Tuning a minibinder against a DUF4252 domain-containing protein

The target is a DUF4252 domain-containing protein from Bacteroidaceae.

Target sequence: MKRMYILGALLWLCSFVTYAQENLFDRFSEMEGVTSVYVSKAMFSMMSDIKVDGLQLEGIGQKLESLQVLNSEKASVIQKLREAVTGFTPKHGYESLVRVRDDGEKVDILLKKHSNSINEFVVLADEPKEFTLIVITGRMSLQDIQDIIGEKKHK

Starting minibinder: SSEIRSLIRGLRRVIRDYPGDPVVIAHATILAVISIINGPDGDPDVEELRELLKDLIREAKNN

Folding the sequences together gives this model.
């Protein structure tokens, strides 16, 4: 009987630890000098009627779960953001797709895959006077991405 | 490449000009991501992305 309470406490503690390594959005969204945007799954469902020239967003809106944007032009905040984003590495399941280095500008584009789906798409744009982080989460299959590429080529 | 940097600059302009409008920023962000995926042939950054995606699709079919 007492072993069940111990297991319950351990599961609760594991949940707390996972939450403590949380979303950069929660750390920075209220900080002075940060522009933050959060788009929920419900919002994406309502956006499914939005038309983009030559592109179809209706199927994409059902596959997205969230969009989070953090942007700052404040030097002290940029330094904190740089320190906070060191977790987008292969050890944490991120694969680098694009890496641009030019004139002090750094752009990294990464994805995190689970099985046959893309769970996260990350854009990190870091320069001396502006820092941008974009995280898109969802359950897009690789076929969904291939269909998007095919639609573009028809135009 | 220059196309990706141009897209980032455009996206940052939207973020600065529409800070209270999450729908506008979401549209601009989704457009930027799609444009990166569907960029012109011959851009080495775009071609590298396409090759990685082809490899991932091939892995998925073999599993």

All structures and binding effects here are model predictions, so experiments might tell a different story.

What happens when the starting binder takes I15H in its first helix, with I25F and A26R in its second? The result is a predicted loss. The original residues meet a largely nonpolar surface: I15 lies against target T35, V69 and N71, I25 against target V37, and A26 against target M47. The mutant cannot be placed reliably, so added bulk or polarity is only a plausible cause. The start remains the working design, the one that each new design builds on and is compared with.

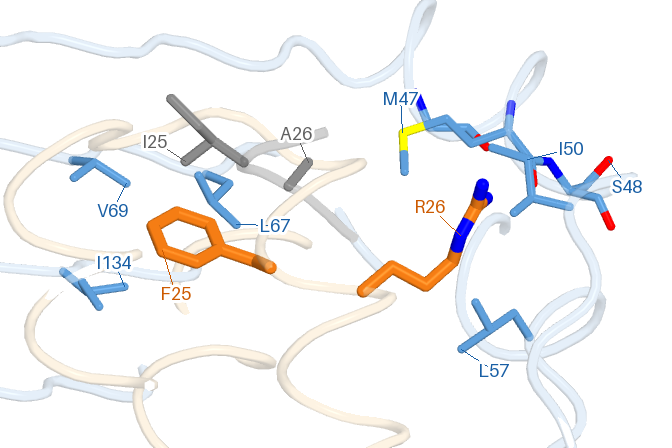
A26R and I25F near target M47 and L67, with the variant laid onto the earlier pose; old side chains are gray, new ones orange and target residues blue. Throughout, dashed lines are the polar contacts of just the one model drawn; the text counts only contacts that most of the models share.

How do I4F, I25V and E59L fare? They are predicted to be tolerated, and are not kept. In the first helix, I4 only grazes target V98 and V107, while the larger F4 rests on target V100 and V107. V25 still reaches target V37, and position 59, in the third helix, stays clear of the target. Extra nonpolar contact does not always bring a benefit.

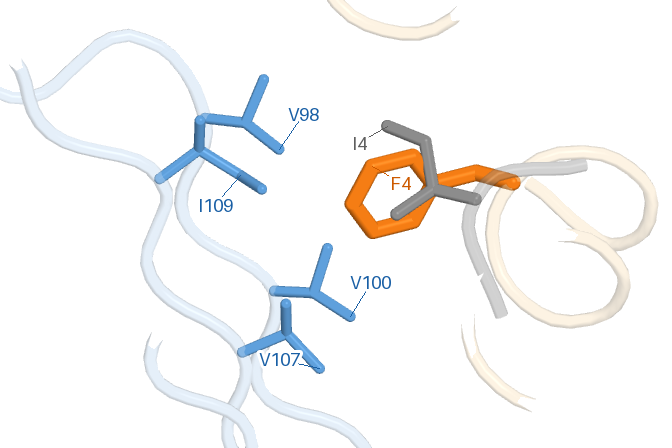
I4F beside target V98, V100 and V107.

What about R5K and R16S, both in the first helix? Predicted binding hardly changes, and the working design stands. R5 forms a salt bridge with target D102, and K5, still positive, pairs with both target D102 and E105. S16 gives up the arginine's bridges to target E73 and E130, which suggests they are dispensable or offset here.

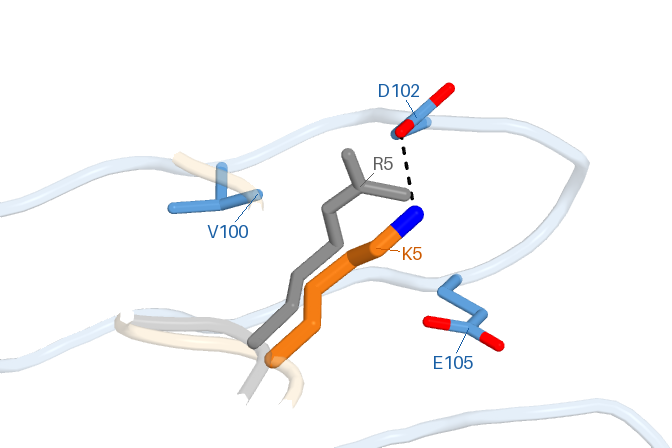
R5K with target V100, D102 and E105.

Is there a case for I8W with A26I? This design is a poorer predicted binder and is dropped. I8 in the first helix touches target V107, and A26 touches target M47. Both replacements are hydrophobic but larger, so crowding is a reasonable guess, though there is no dependable model of the complex to check it against.

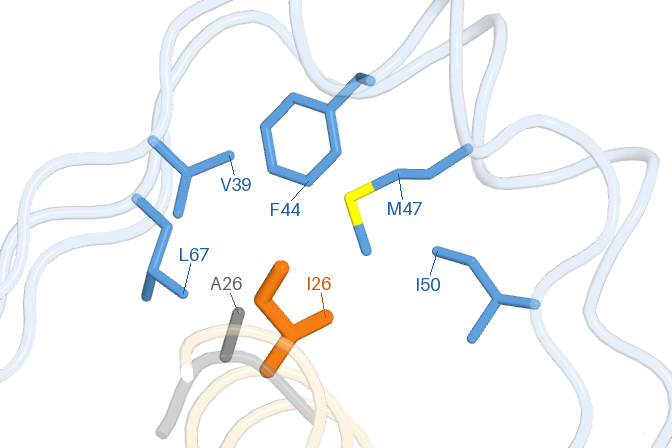
A26I near target V39, F44 and M47.

What follows from pairing I25V with V33L in the second helix? A large predicted gain follows, making this the working design. V25 keeps the contact with target V37. V33 touched target F121, whereas the longer L33 reaches I109 and V123 on the target's strands. Leucine probably fills this hydrophobic patch better, and since I25V appeared earlier without a gain, it is the likelier cause, though not tested alone.

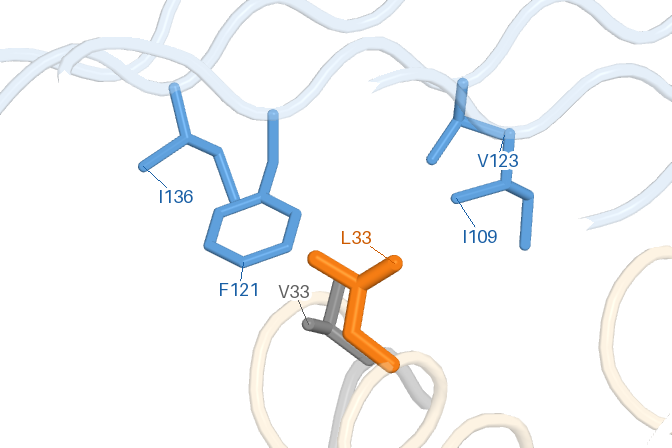
V33L among target I109, F121 and V123.

How does the binder respond to V23E and H27K in the second helix, with D43N and D45S in the following loop? The set is predicted to be advantageous and is carried forward. V23 lay against target M43 and M47, and H27 against target M47 and I50. E23 and K27 retain most of this contact and add hydrogen bonds to target S48, including its backbone. Long side chains with polar tips seem suited to a loop offering both greasy and polar partners. N43 newly touches target K152, while S45 makes no lasting contact. The binder also shifts, bringing its I30 and L31 against target I50, so the credit cannot be divided.

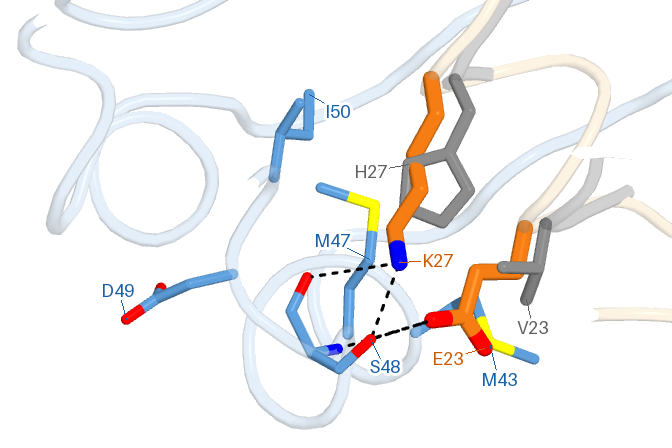
H27K and V23E beside target M47, S48 and I50.

Does it matter if D41Q and E48Q remove two negative charges? The pair is predicted to be tolerated and is left behind. Loop residue D41 only brushes target K153, and Q41 has no regular partner. Position 48, in the third helix, is out of steady contact before and after. Binder N43 leaves target K152 at no evident cost.

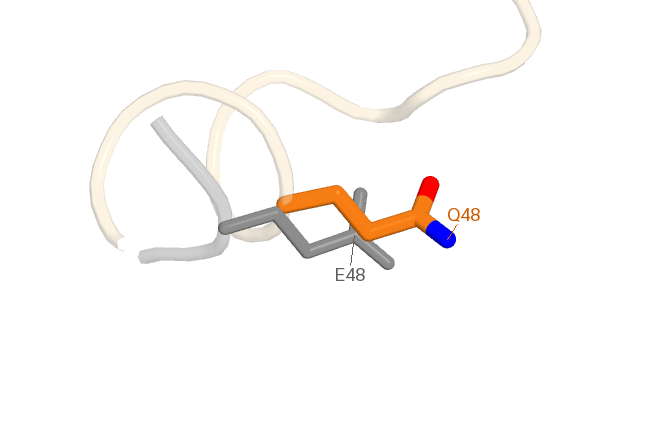
E48Q, with no target residue close enough to draw.

And if D41Q comes with D21N and N38A? Again the prediction is level, and nothing is adopted. N38, in the second helix, hydrogen-bonds to the backbone of target I145 and touches target I149. Alanine keeps only the latter contact, so the bond appears optional. N21, like D21, sits in a loop without engaging the target, and Q41 again loses its slight contact.

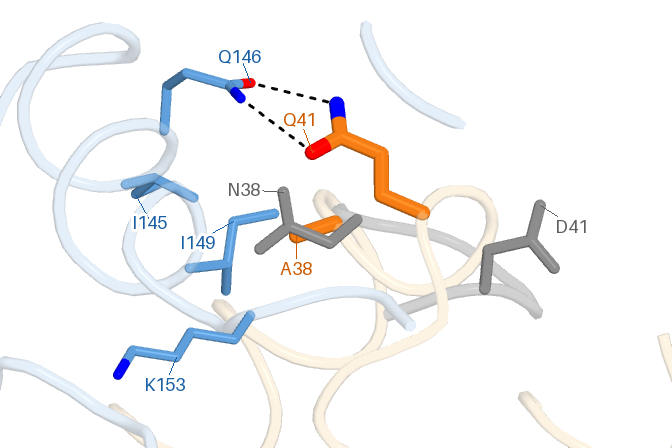
N38A and D41Q near target I145, I149 and K153.

What does D41Q do alongside K61R? There is neither a predicted gain nor a loss, so the working design stays. Q41 drifts from target K153, and binder N43 from target K152. K61R swaps one positive residue for another in the third helix, and neither holds on to the target.

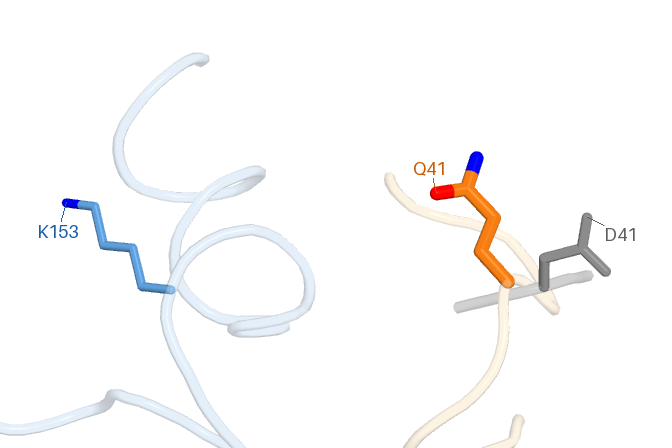
D41Q near target K153.

Where do T29W, N38F and G42A lead? They are predicted to be severely damaging and are discarded. T29, in the second helix, nestles against target L67, I134 and I136, where tryptophan may be too big. F38 cannot make asparagine's hydrogen bond, though alanine managed without it, and A42 restricts a loop glycine that skimmed target I149. With no trustworthy placement of the mutant, the cause stays open.

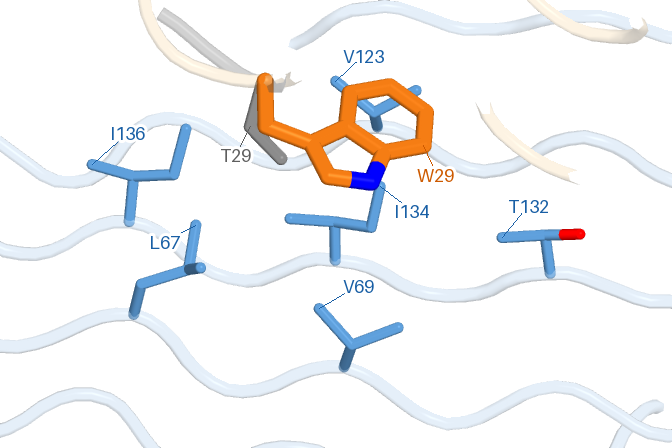
T29W against target L67, I134 and I136.

What comes of V24L in the second helix, with V46S and L52A in the third? This is a better predicted binder and becomes the working design. Positions 24 and 46 have no sustained target contact before or after, and binder A52 touches target V52 just as leucine did. Contact with target I145 passes from binder L33 to I34. These small changes do not explain the gain.

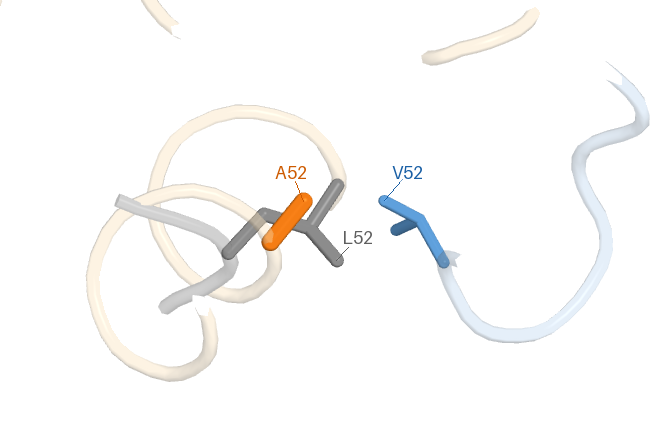
Binder L52A beside target V52.

How do the aromatic mutations P19Y, E23Y and L33F turn out? They bring a predicted loss and are not retained. Y19 touches target T35, as the loop proline did. Y23 spreads over target M43, M46 and M47 but lacks glutamate's hydrogen bonds to target S48, and binder K27 loses its bond there too. F33 keeps target F121 while trading I109 for M140 and I145. Either the missing bonds or the altered hydrophobic fit could be responsible.

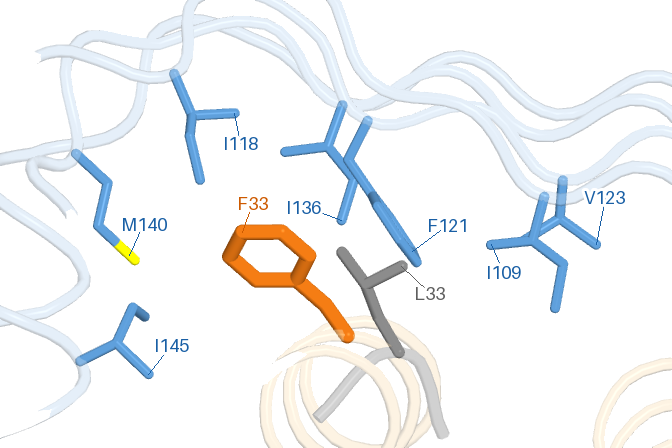
L33F among target I109, F121, M140 and I145.

What if E23Y is joined by P22F, L33M and N43M? The predicted loss is large, and the design is set aside. F22, early in the second helix, settles on target M43, which proline only skirted. Y23 again lacks the bonds to target S48, and M43 in the binder loses asparagine's contact with target K152. M33 exchanges target I109 for I136 and M140, hinting that a longer side chain sits differently from leucine, although the mutations cannot be separated.

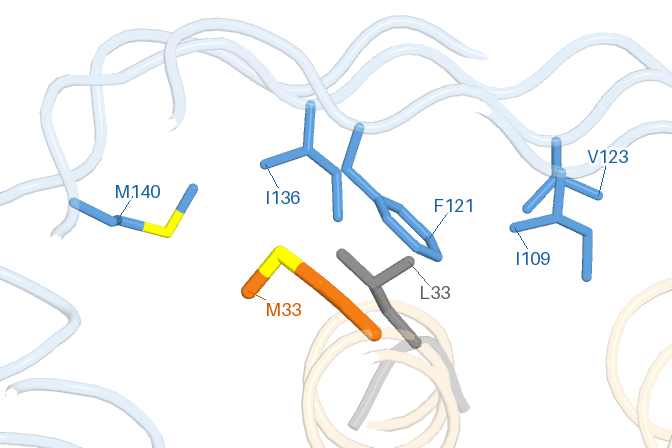
L33M near target I109, F121, I136 and M140.

Do P40A, D41Q and D55Q make a difference? They are predicted to be tolerated, without being taken up. None of the original residues holds a steady contact in the working design. In the loop, A40 and Q41 just graze target V98 and Q146 respectively, while Q55 in the third helix stays clear, so all seem peripheral.

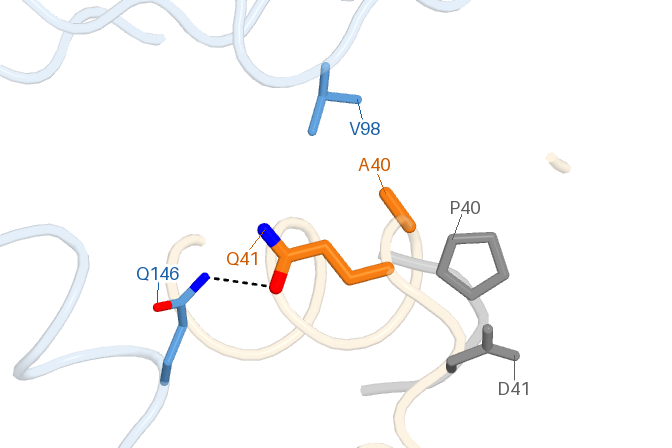
P40A and D41Q near target V98 and Q146, with the old binder laid onto the new pose.

What is the effect of S1I, R5I, E23K and E48D? Together they are predicted to be damaging and go no further. At the binder's tip, I1 makes fuller contact with target V100 than serine did, but I5 cannot form arginine's salt bridges with target D102 and E105. K23 touches target M43 instead of M47, and both it and binder K27 lack bonds to target S48. E48, which in the working design now pairs with target K152, becomes an aspartate close to the like-charged target D53. Lost polar pairings and repulsion probably outweigh the added contact.

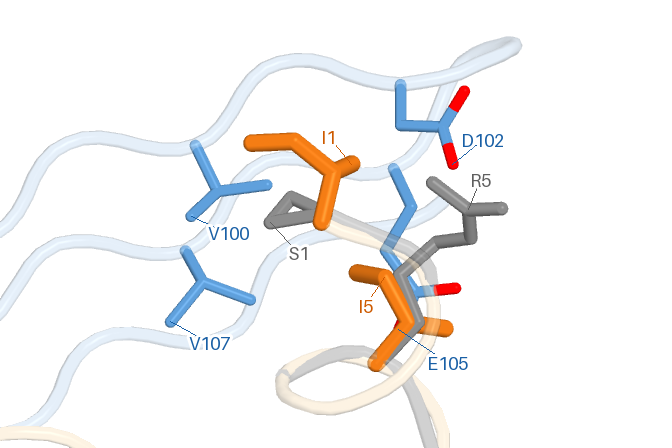
R5I and S1I beside target V100, D102 and E105.

How does the interface take L11F, L33W and A52L? This design is a much poorer predicted binder and is not pursued. In the first helix, F11 adds target V69 and T132 to leucine's contact with I134. W33 reaches target I136, M140 and I145 but, like phenylalanine and methionine, loses target I109. Binder L52 touches target V52 and D53. Meanwhile binder I8 leaves target V107 and R12 loosens against target E127, suggesting that the bulk disturbs the fit nearby.

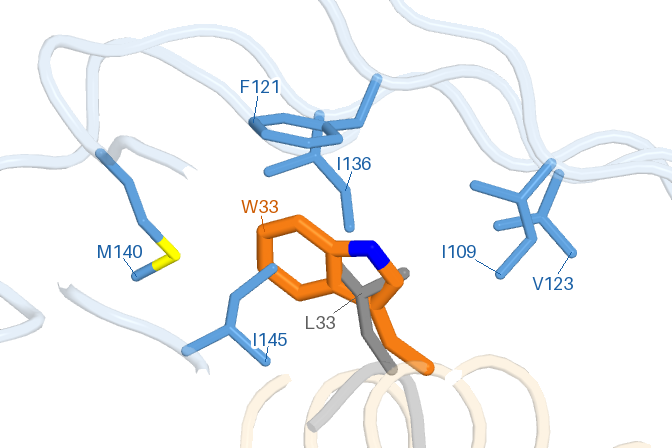
L33W among target F121, I136, M140 and I145.

What happens with L11A and E48Q? The pair is predicted to be tolerated, leaving the working design unchanged. A11 no longer reaches target I134, and neutral Q48 gives up the salt bridge with target K152. Binder T29 also loses touch with target L67 and I136. These contacts may matter little, but they do not explain why so much can go without cost.

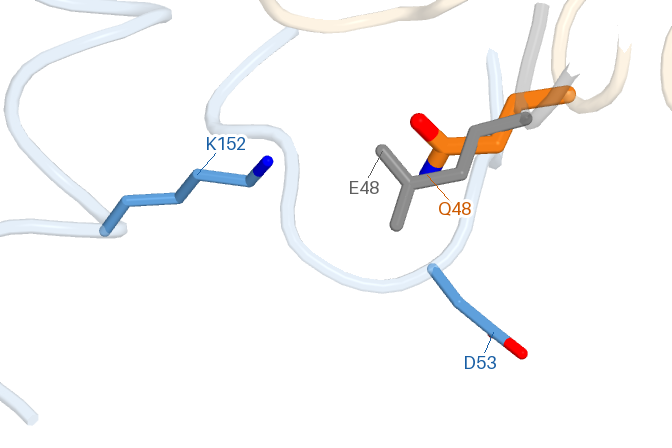
E48Q near target D53 and K152.

The best design overall, a large predicted gain over the start with a confidently modelled interface, carries V23E, V24L, I25V, H27K, V33L, D43N, D45S, V46S and L52A.

Final sequence: SSEIRSLIRGLRRVIRDYPGDPELVAKATILALISIINGPDGNPSSEELREALKDLIREAKNN

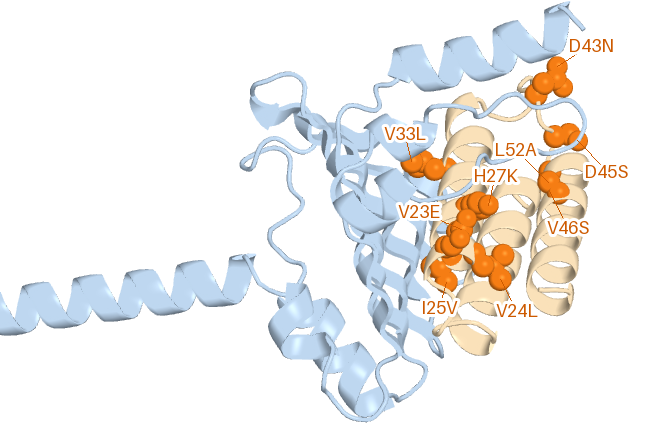
The final complex, with the target pale blue, the binder pale orange and side chains that differ from the start as orange spheres.

What does this target want from a binder? The predictions favor modestly sized side chains against its hydrophobic surface. Binder position 33 does best as leucine, against target I109 and F121. Around it, the binder's V25, A26, T29, I30, I34, I36 and I37 cover target residues including V37, F44, L67, I134 and I145, while its I8 and I15 meet target V107 and V69.

At the polar edges, the predictions favor binder E23 and K27 bonding to target S48, and arginine or lysine at binder position 5 facing target D102 and E105. Binder R12, never mutated, bridges to target E127 and E130. Binder positions 16, 41, 55, 59 and 61 appear forgiving.

The changes to be wary of are larger residues at binder positions 8, 11, 26 and 29, anything bigger than leucine at 33, losing the bonds to target S48, and placing an acid beside target D53. Each appeared only in combination with other mutations, so these are patterns in the predictions rather than isolated effects.